# Swapping residues in an antibody against a DUF4258 protein

The target is a DUF4258 domain-containing protein from a Bacillota bacterium.

Target sequence: MISEAFIRTCAKHDRLVLSKHALHKMSKEGITYEQVREAIVSGGVMETQHFGKDTKVLFQQGGDRGPEFYVVVAACDPPDVVTVCRVWEDVWALSGQTLKRR

Starting antibody Fv, numbered sequentially along each chain: VH: EVQLVESGGGLMRPGGSLKLSCAASGFTFSDSSMSWVRQTPEKRLEWVAYISSDGGRTYYADTEKGRFTISRDNAKNTLYLQLSSLKIEDTAMYYCVREGSPGSRDFYWGQGTSVTVSS VL: DIKMTQSPSSMYASLGERVTFTCKASQDIHKQVSWFQQRPGKSPKTLIYRADKLKDGVPSRFSGSGSGQDYSLTISSLEYEDMGVYFCLQDILVLQTFGGGTKLELK

Co-folded model of the target and the binder:
């Protein structure tokens, strides 16, 4: 089983792959690879999504100004950045330091 | 020390089949994702296939999609590549590649096994 | 797909010269570049990973640099044993692609 800790370790050492969709979203939104990597290394986990054997972990952007985006990572080897998404306030609300689905 | 020893190459006719093996030692094979990379007679390197550490995910280059199957036996520390419907352009040296160590992305290459496809 | 373009395909240099290899990606690959050396008759060996990280055991005369789409490998002072072909690789996608290689020959 691929753990959150495994994913964060991989990100710390640049052992990630990114989907073409994620690369496109990053370019379009002006989100850098380093921002994505940092979100996975130290960002809070918003949600873990299970669909059969497929697991995705959602990592929020860290930092003092609150998260503006989150990163969707497939729990596999290597971890696969599936997409990056803007935080929309009508879908997500900040509960303490962590975004929660409304 | 990481060691990767490929075998099973040979001379084949177009349309034939061949199974390559790679014996791994010097690392925890079941924790490592693996790939096959080939080098053509023109010396170009081409990634062929990838398999995750548990065997649950595989990826293939478009050029051999549907013709090649990557697999692994973690109990035997062995990686495989089943080549089918061989074409002349599949002629190459086939390398077994470990995709880095845990937490690092660097490659360890085997010595290769030669596959020649000719009529 | 991400194309990696290496140029030139071959070069000649003298012992002690500074030699630079270049590799251009068809899109931003965020420093996810490895460099390999293949000596005559041998399998490839990793020199550099993540664009600028020297693999343990590789001589310090090798260095890597670059960002975005443009990456380079430099030998600060060429030694006889550096003869061979040098390849770059992007591994930001699962579908990895190699550059065409640059053959280095000594004058």
């Amino acid at each position: 089983m691929i753990s959150e800790a495994f994913i964060r370790t991989c990100a710390k050492h640049d052992r990630l792959v990114l989907s073409k969709h994620a690369l496109h979203k990053m370019s379009k939104e002006g989100i850098t690879y380093e921002q994505v990597r940092e979100a996975i290394v130290s960002g809070g986990v918003m949600e873990t999504q299970h669909f059969g054997k497929d697991t995705k972990v959602l990592f929020q952007q860290g930092g003092d100004r609150g998260p503006e985006f989150y990163v969707v990572v497939a729990a596999c080897d290597p971890p696969d950045v599936v997409t990056v998404c803007r935080v929309w306030e009508d879908v997500w609300a900040l509960s303490g330091q962590t975004l929660k689905r409304r | 020390e990481v060691q990767l020893v490929e075998s099973g190459g040979g001379l084949m006719r177009p349309g034939g089949s061949l199974k390559l093996s790679c014996a791994a030692s010097g690392f925890t094979f079941s924790d490592s994702s693996m790939s096959w990379v080939r080098q053509t007679p023109e010396k170009r390197l081409e990634w062929v296939a990838y398999i995750s550490s548990d065997g649950g995910r595989t990826y293939y280059a478009d050029t051999e999609k549907g013709r090649f199957t990557i697999s692994r036996d973690n109990a035997k520390n062995t990686l495989y590549l089943q080549l089918s419907s061989l074409k002349i352009e599949d002629t190459a040296m086939y390398y077994c590649v470990r995709e880095g160590s845990p937490g690092s992305r660097d490659f360890y290459w085997g010595q290769g096994t030669s596959v020649t496809v000719s009529s | 797909d991400i194309k990696m373009t290496q140029s030139p395909s071959s070069m000649y240099a003298s012992l002690g010269e500074r030699v630079t290899f270049t590799c251009k990606a068809s899109q931003d690959i965020h420093k996810q570049v490895s460099w390999f050396q293949q000596r005559p008759g041998k399998s490839p060996k990793t020199l550099i990973y993540r664009a600028d990280k020297l693999k343990d055991g590789v001589p310090s005369r090798f260095s890597g640099s670059g960002s975005g789409q443009d990456y380079s490998l430099t030998i600060s002072s060429l030694e006889y044993e550096d003869m061979g072909v040098y390849f770059c690789l992007q591994d930001i996608l699962v579908l990895q692609t190699f550059g065409g290689g640059t053959k280095l020959e000594l004058k």

All structures and outcomes here are computer predictions, with nothing measured in a lab.

## Light Q32K

Light Q32, in CDR-L1, rests against target Y33. With lysine there, the modelled complex seems more tightly bound, and this mutant becomes the template, the design on which further swaps are made.

The lysine hydrogen-bonds to the backbone of target D14 and L16. Its long, amine-tipped side chain suits exposed carbonyls, and engaging this loop probably helps anchor the antibody.

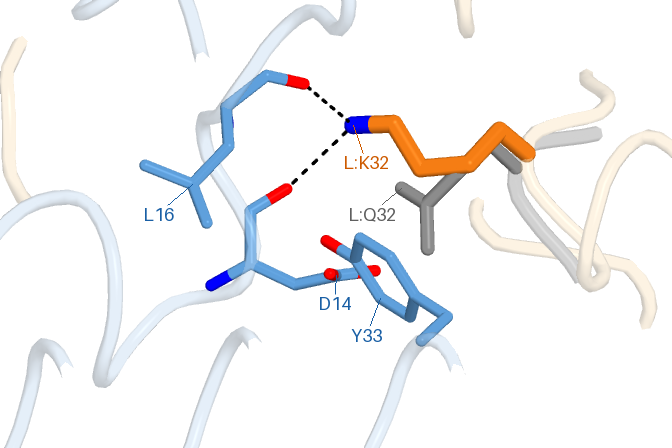
Light Q32K near target D14, L16 and Y33, with the old side chain gray, the new one orange and target residues blue. In every panel, a dashed line is a polar contact in that particular model; the text counts only contacts that most of the models share.

## Heavy P102N + light H30Y

Heavy P102, in CDR-H3, lies against target F6, and light H30, in CDR-L1, against target Y33. The predicted effect on binding is roughly neutral, so the template stays.

The tyrosine spreads across target L23, M26 and Y33, while the asparagine leaves F6 and only grazes target H13. A gain and a loss may cancel.

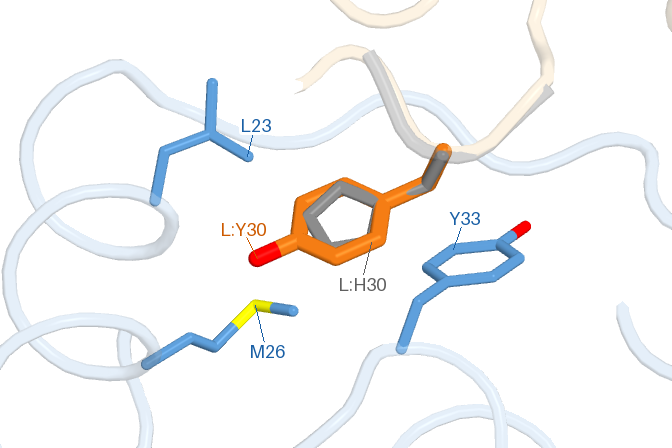
Light H30Y with target L23, M26 and Y33.

## Heavy R57N + heavy F107P

Heavy R57, in CDR-H2, forms a salt bridge with target D54 and touches C76. Heavy F107, in CDR-H3, makes no lasting contact. For binding to the target, the pair is predicted to be beneficial, and both swaps enter the template.

The shorter asparagine settles against target C76 and D77, hydrogen-bonding to the latter's backbone. Heavy Y50 gains a hydrogen bond to target D77 as heavy S53 loses one. A compact polar residue may suit this loop, though the proline could contribute without touching the target.

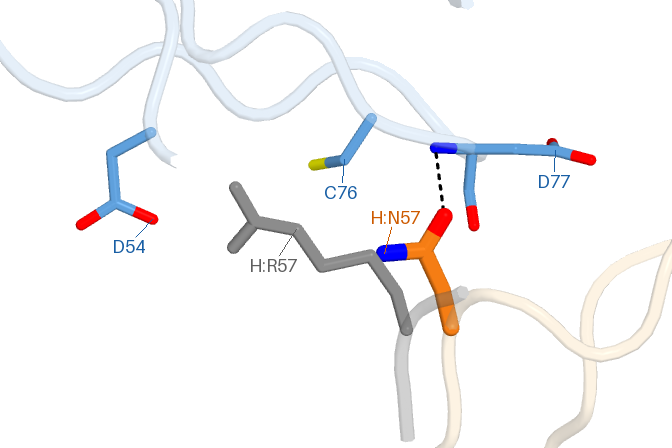
Heavy R57N with target D54, C76 and D77.

## Heavy S52E + heavy N57M + heavy R105K

Heavy S52 and N57, in CDR-H2, both meet target D77. Heavy R105, in CDR-H3, pairs with target D14 and leans on R15. The computed verdict on this mutant is strongly detrimental, and it is dropped.

The glutamate and methionine merely brush target H21, and the lysine target V17 and L18, suggesting a shifted pose. Repulsion between the glutamate and target D77 is one possible cause.

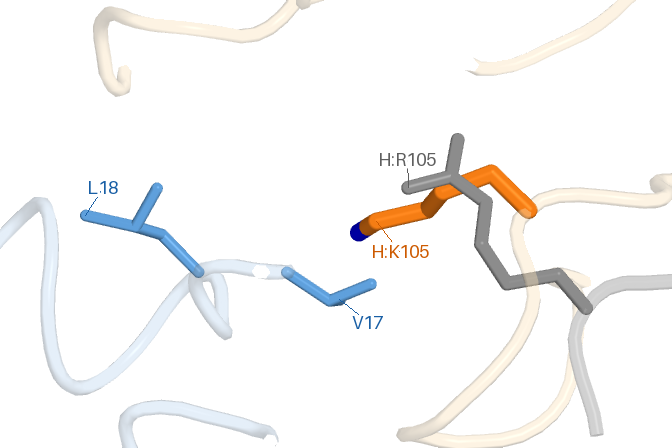
Heavy R105K with target V17 and L18, the old binder overlaid on the new pose.

## Heavy E99T + light L93T + light V94I

Heavy E99, in CDR-H3, has no consistent target contact. In CDR-L3, light L93 touches target K20 and light V94 skims target V17. Due to these swaps, the modelled interaction is reinforced, and all three join the template.

The isoleucine reaches target P78, a plausible hydrophobic gain. Light T93 makes only glancing contacts and heavy T99 no steady ones, although removing a charge could matter indirectly. Their shares cannot be separated.

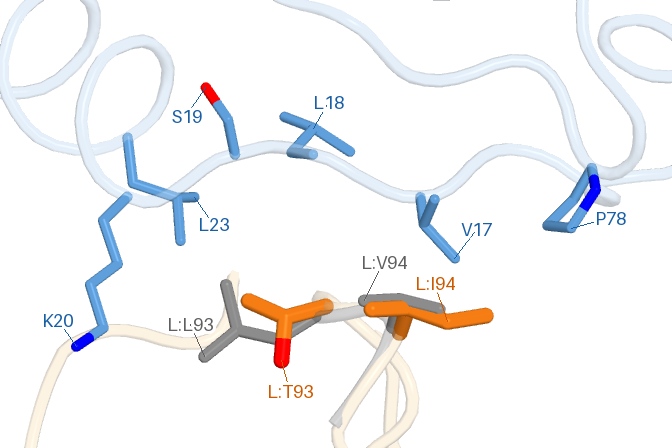
Light L93T + light V94I with target V17, L18, S19, K20, L23 and P78.

## Heavy S52V + heavy N57L + light I92E

Heavy S52 and N57 hold target D77. Light I92, in CDR-L3, shares a backbone hydrogen bond with target L18 and nestles against L18 and L23. With these swaps, the predicted complex seems far more loosely bound, so the template stands.

No reliable pose emerges. A charge among leucines and greasy groups beside an aspartate are both plausible liabilities.

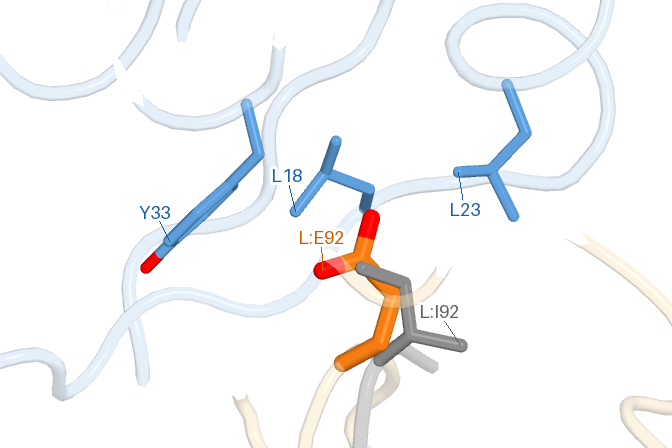
Light I92E overlaid on the template's pose, with target L18, L23 and Y33.

## Heavy P102L + light I92M

Heavy P102 sits against target F6 and T9, and light I92 against target L18 and L23. The computed effect on binding is strongly negative, and neither swap is kept.

Methionine preserves the isoleucine's contacts. Leucine keeps target F6 but loses T9, and heavy R105 lets go of target D14. Removing the rigid proline may reshape CDR-H3, though asparagine was tolerated there alongside light H30Y.

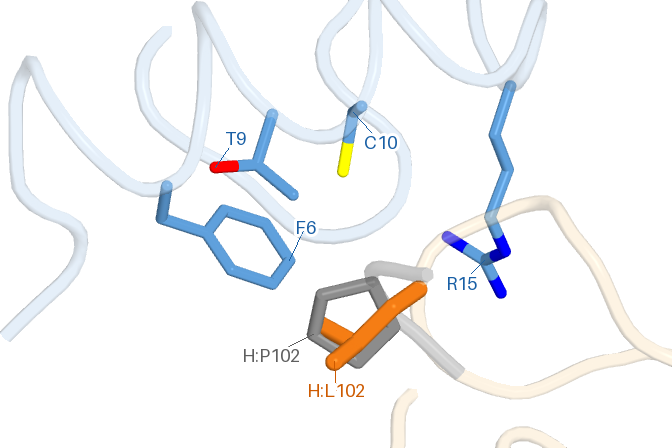
Heavy P102L with target F6, T9, C10 and R15.

## Heavy S33A + light K32F

Heavy S33, in CDR-H1, hydrogen-bonds to target R15. Light K32 bonds to the backbone of target D14 and L16, pairs with D14's charge and touches Y33. For predicted binding, these swaps are about neutral, leaving the template unchanged.

Alanine scarcely reaches target R15, and phenylalanine keeps only target Y33. Heavy R105 loses its salt bridge but picks up the backbone of target L16, perhaps standing in for the lysine.

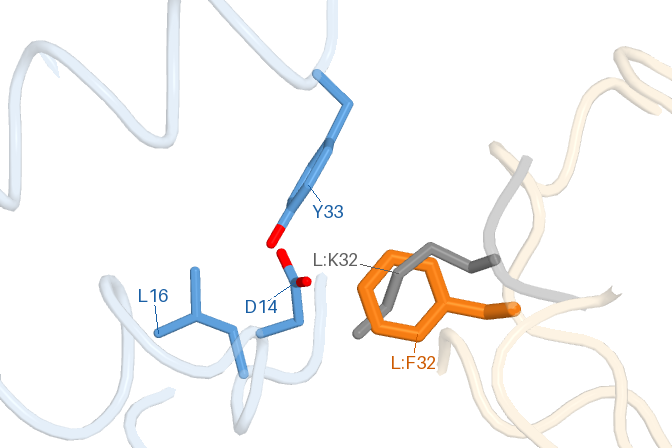
Light K32F with target D14, L16 and Y33.

## Heavy S52N + heavy Y59I + light R50W

In CDR-H2, heavy S52 touches target D77 and heavy Y59 grazes the same loop. Light R50, in CDR-L2, lies on target D14 and forms a salt bridge with E34, near R37. The prediction for this mutant comes back strongly detrimental, and it is set aside.

Asparagine still meets target D77 and tryptophan target D14, while isoleucine makes no lasting contact. Salt bridges to target E34 and D14 disappear, which may explain part of the loss.

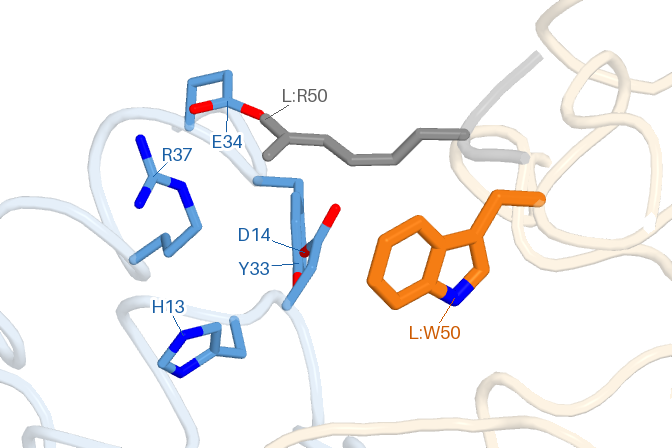
Light R50W with target H13, D14, Y33, E34 and R37.

## Light R50E

This swap reverses the charge of light R50, which sits among target D14, E34 and R37. Due to it, the predicted interaction is severely undermined, and the template keeps arginine.

Glutamate loses the bridge to target E34 and puts a negative charge beside D14. Together with the tryptophan mutant, this suggests that the two acids favor a positive partner, despite target R37 nearby.

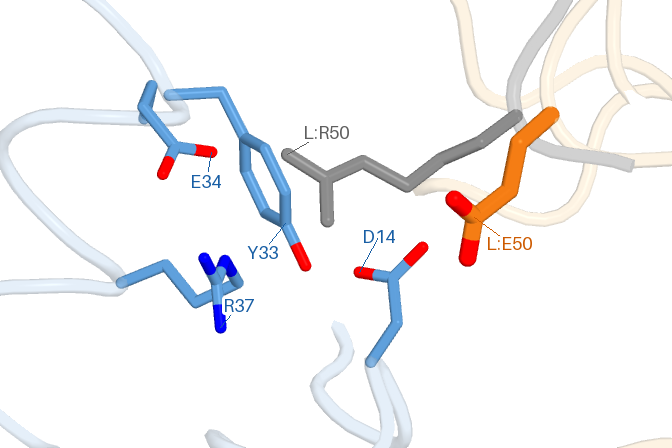
Light R50E with target D14, Y33, E34 and R37.

## Heavy S101R + heavy G103H + light I92Q

In CDR-H3, the backbone of heavy S101 bonds to target R15, and heavy G103 skims target T9 and H13. Light I92 covers target L18 and L23. With these swaps, the modelled complex seems much more loosely bound, and none is retained.

The pose is too uncertain to read contacts from. Crowding in CDR-H3 or a polar group against the leucines could be responsible.

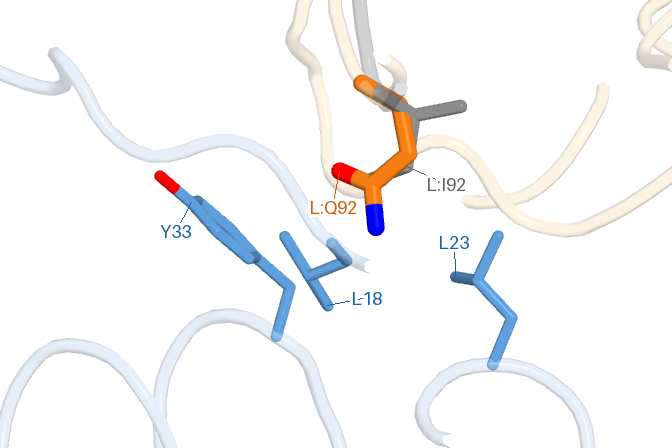
Light I92Q overlaid on the template's pose, with target L18, L23 and Y33.

## Heavy S52V + heavy N57Q + light I94T

Heavy S52 and N57 engage target D77, while light I94 rests on target P78. The expected effect on binding is sharply negative, so the template stays.

Valine still touches target D77, but the longer glutamine misses the backbone hydrogen bond, and threonine leaves target P78. The grip on this loop probably weakens at several points together.

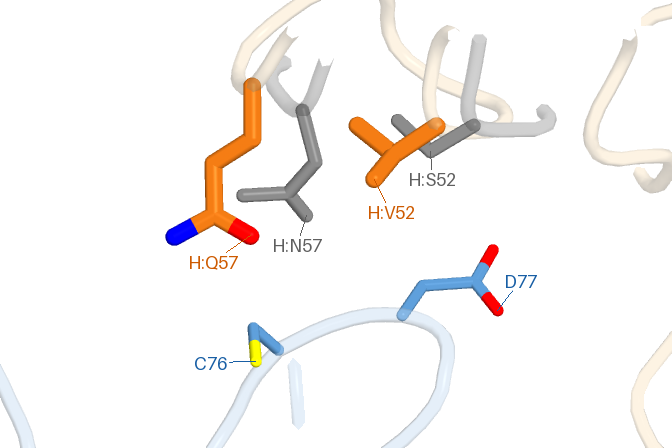
Heavy N57Q + heavy S52V with target C76 and D77.

## Heavy N57E + heavy G100P

Heavy N57 bonds to the backbone of target D77, and heavy G100, in CDR-H3, just reaches target R15. For binding, the pair is predicted to be detrimental, and it is not adopted.

Glutamate keeps the backbone bond, perhaps limiting the damage, but brings its charge near the aspartate. The proline's backbone takes over the bond to target R15 from heavy S101, and heavy P102 leaves target F6, suggesting a rearranged loop.

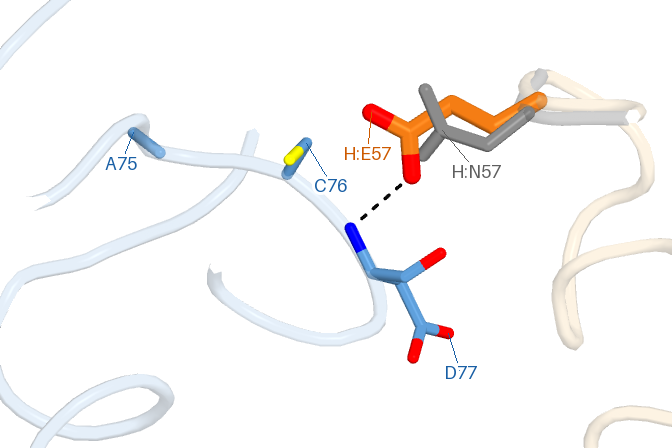
Heavy N57E with target A75, C76 and D77.

## Heavy N57L

Here the asparagine that bonds to target D77's backbone gives way to a nonpolar residue of similar size. The computed verdict is strongly detrimental, and asparagine stays.

The antibody cannot be placed with confidence. Since this swap stands alone, the loss belongs to heavy position 57, probably because leucine's side chain cannot hydrogen-bond.

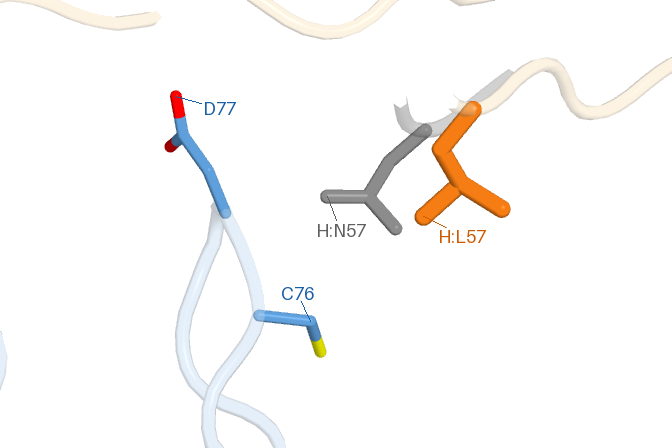
Heavy N57L overlaid on the template's pose, with target C76 and D77.

## Heavy N57V

The same partner of target D77 now becomes a short, branched valine. Due to this swap, the modelled interaction is badly undermined, and the template is unchanged.

Valine only brushes target C76, and light I92 loses its packing against target L18. As with leucine, the missing polar group is the likely cause.

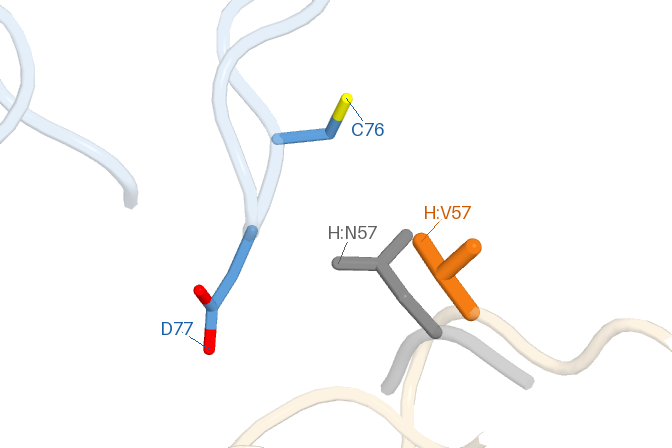
Heavy N57V with target C76 and D77.

## Heavy G103L + light I92T

Heavy G103 lightly touches target T9 and H13, and light I92 fits against target L18 and L23. With both swapped, the predicted complex seems far more loosely bound, so neither carries forward.

Leucine gains packing and a backbone hydrogen bond with target H13. Threonine keeps its backbone bond to target L18 but loses the packing there, and light K32 releases target D14's backbone. These losses may outweigh the gains.

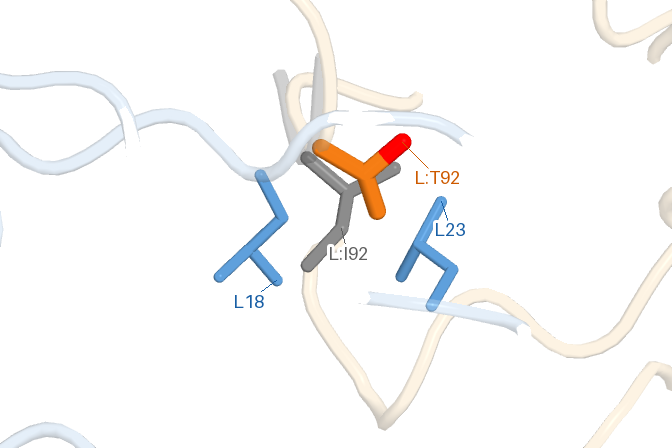
Light I92T with target L18 and L23.

## Heavy P102L + light H30P

Heavy P102 contacts target F6 and T9, and light H30 target Y33. The predicted effect on binding is strongly negative, and the template holds.

The new proline still meets target Y33, but the leucine moves to target C10 and R15, and heavy R105 again loses target D14. Two poor mutants now share heavy P102L, making it a suspect, although neither isolates it.

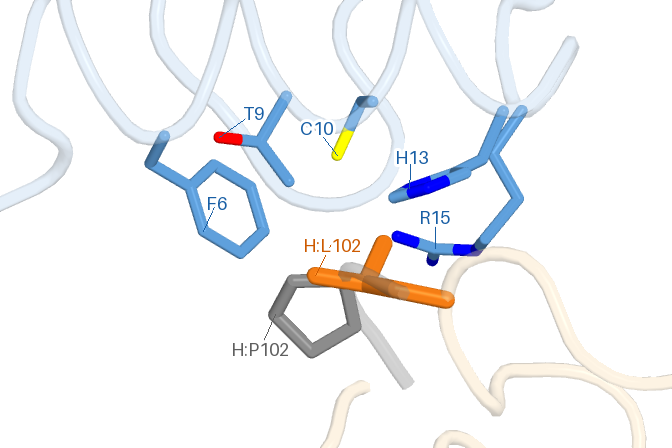
Heavy P102L with target F6, T9, C10, H13 and R15.

## Light D91H + light T93D

In CDR-L3, light D91 grazes target L16 and V17, and light T93 grazes target V17, L18 and L23. This mutant's computed verdict is strongly detrimental, and it is discarded.

No dependable pose results, and the faint original contacts do not explain the loss. The swaps may disturb the loop that presents light I92.

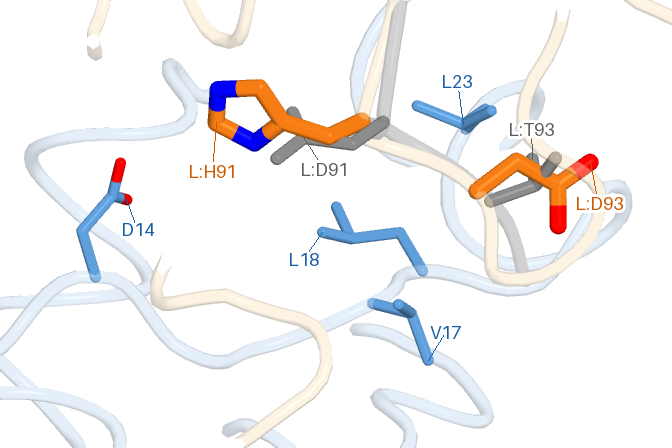
Light T93D + light D91H overlaid on the template's pose, with target D14, V17, L18 and L23.

## The final template and what the target wants

The best design carries heavy R57N + E99T + F107P and light Q32K + L93T + V94I. It is predicted to bind far better than the starting antibody, with moderate confidence in the modelled interface.

Final sequence: VH: EVQLVESGGGLMRPGGSLKLSCAASGFTFSDSSMSWVRQTPEKRLEWVAYISSDGGNTYYADTEKGRFTISRDNAKNTLYLQLSSLKIEDTAMYYCVRTGSPGSRDPYWGQGTSVTVSS VL: DIKMTQSPSSMYASLGERVTFTCKASQDIHKKVSWFQQRPGKSPKTLIYRADKLKDGVPSRFSGSGSGQDYSLTISSLEYEDMGVYFCLQDITILQTFGGGTKLELK

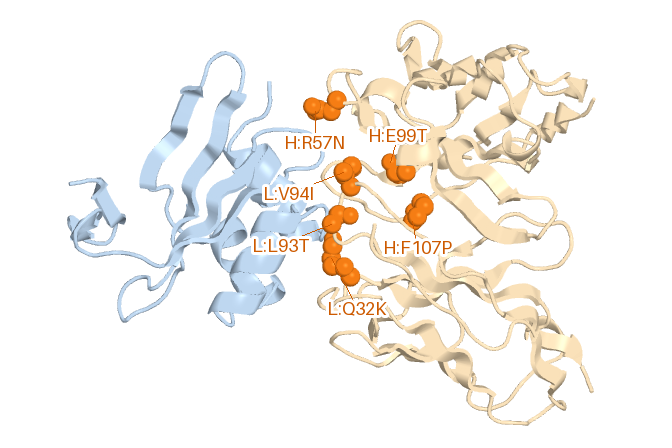
The whole final complex, with the target pale blue, the binder pale orange and side chains that differ from the start as orange spheres.

At the target's C76–P78 loop, the predictions favor a compact hydrogen-bonding asparagine at heavy 57, supported by heavy Y50 and S52, with nonpolar light I94 against target P78. Near target D14 and E34, they favor arginine at light 50. Lysine improves on glutamine at light 32, although phenylalanine is tolerated there alongside heavy S33A. Heavy 57, light 50 and light 32 have the firmest evidence, because each was swapped alone.

Combined swaps suggest keeping hydrophobic light I92 against target L18 and L23, heavy P102 against target F6 and T9, and heavy R105 beside target D14 and R15. The predictions disfavor nonpolar residues at heavy 57 and an acid at light 50. More tentatively, they argue against polar replacements for light I92, leucine at heavy 102 and added bulk at heavy 52 or 103.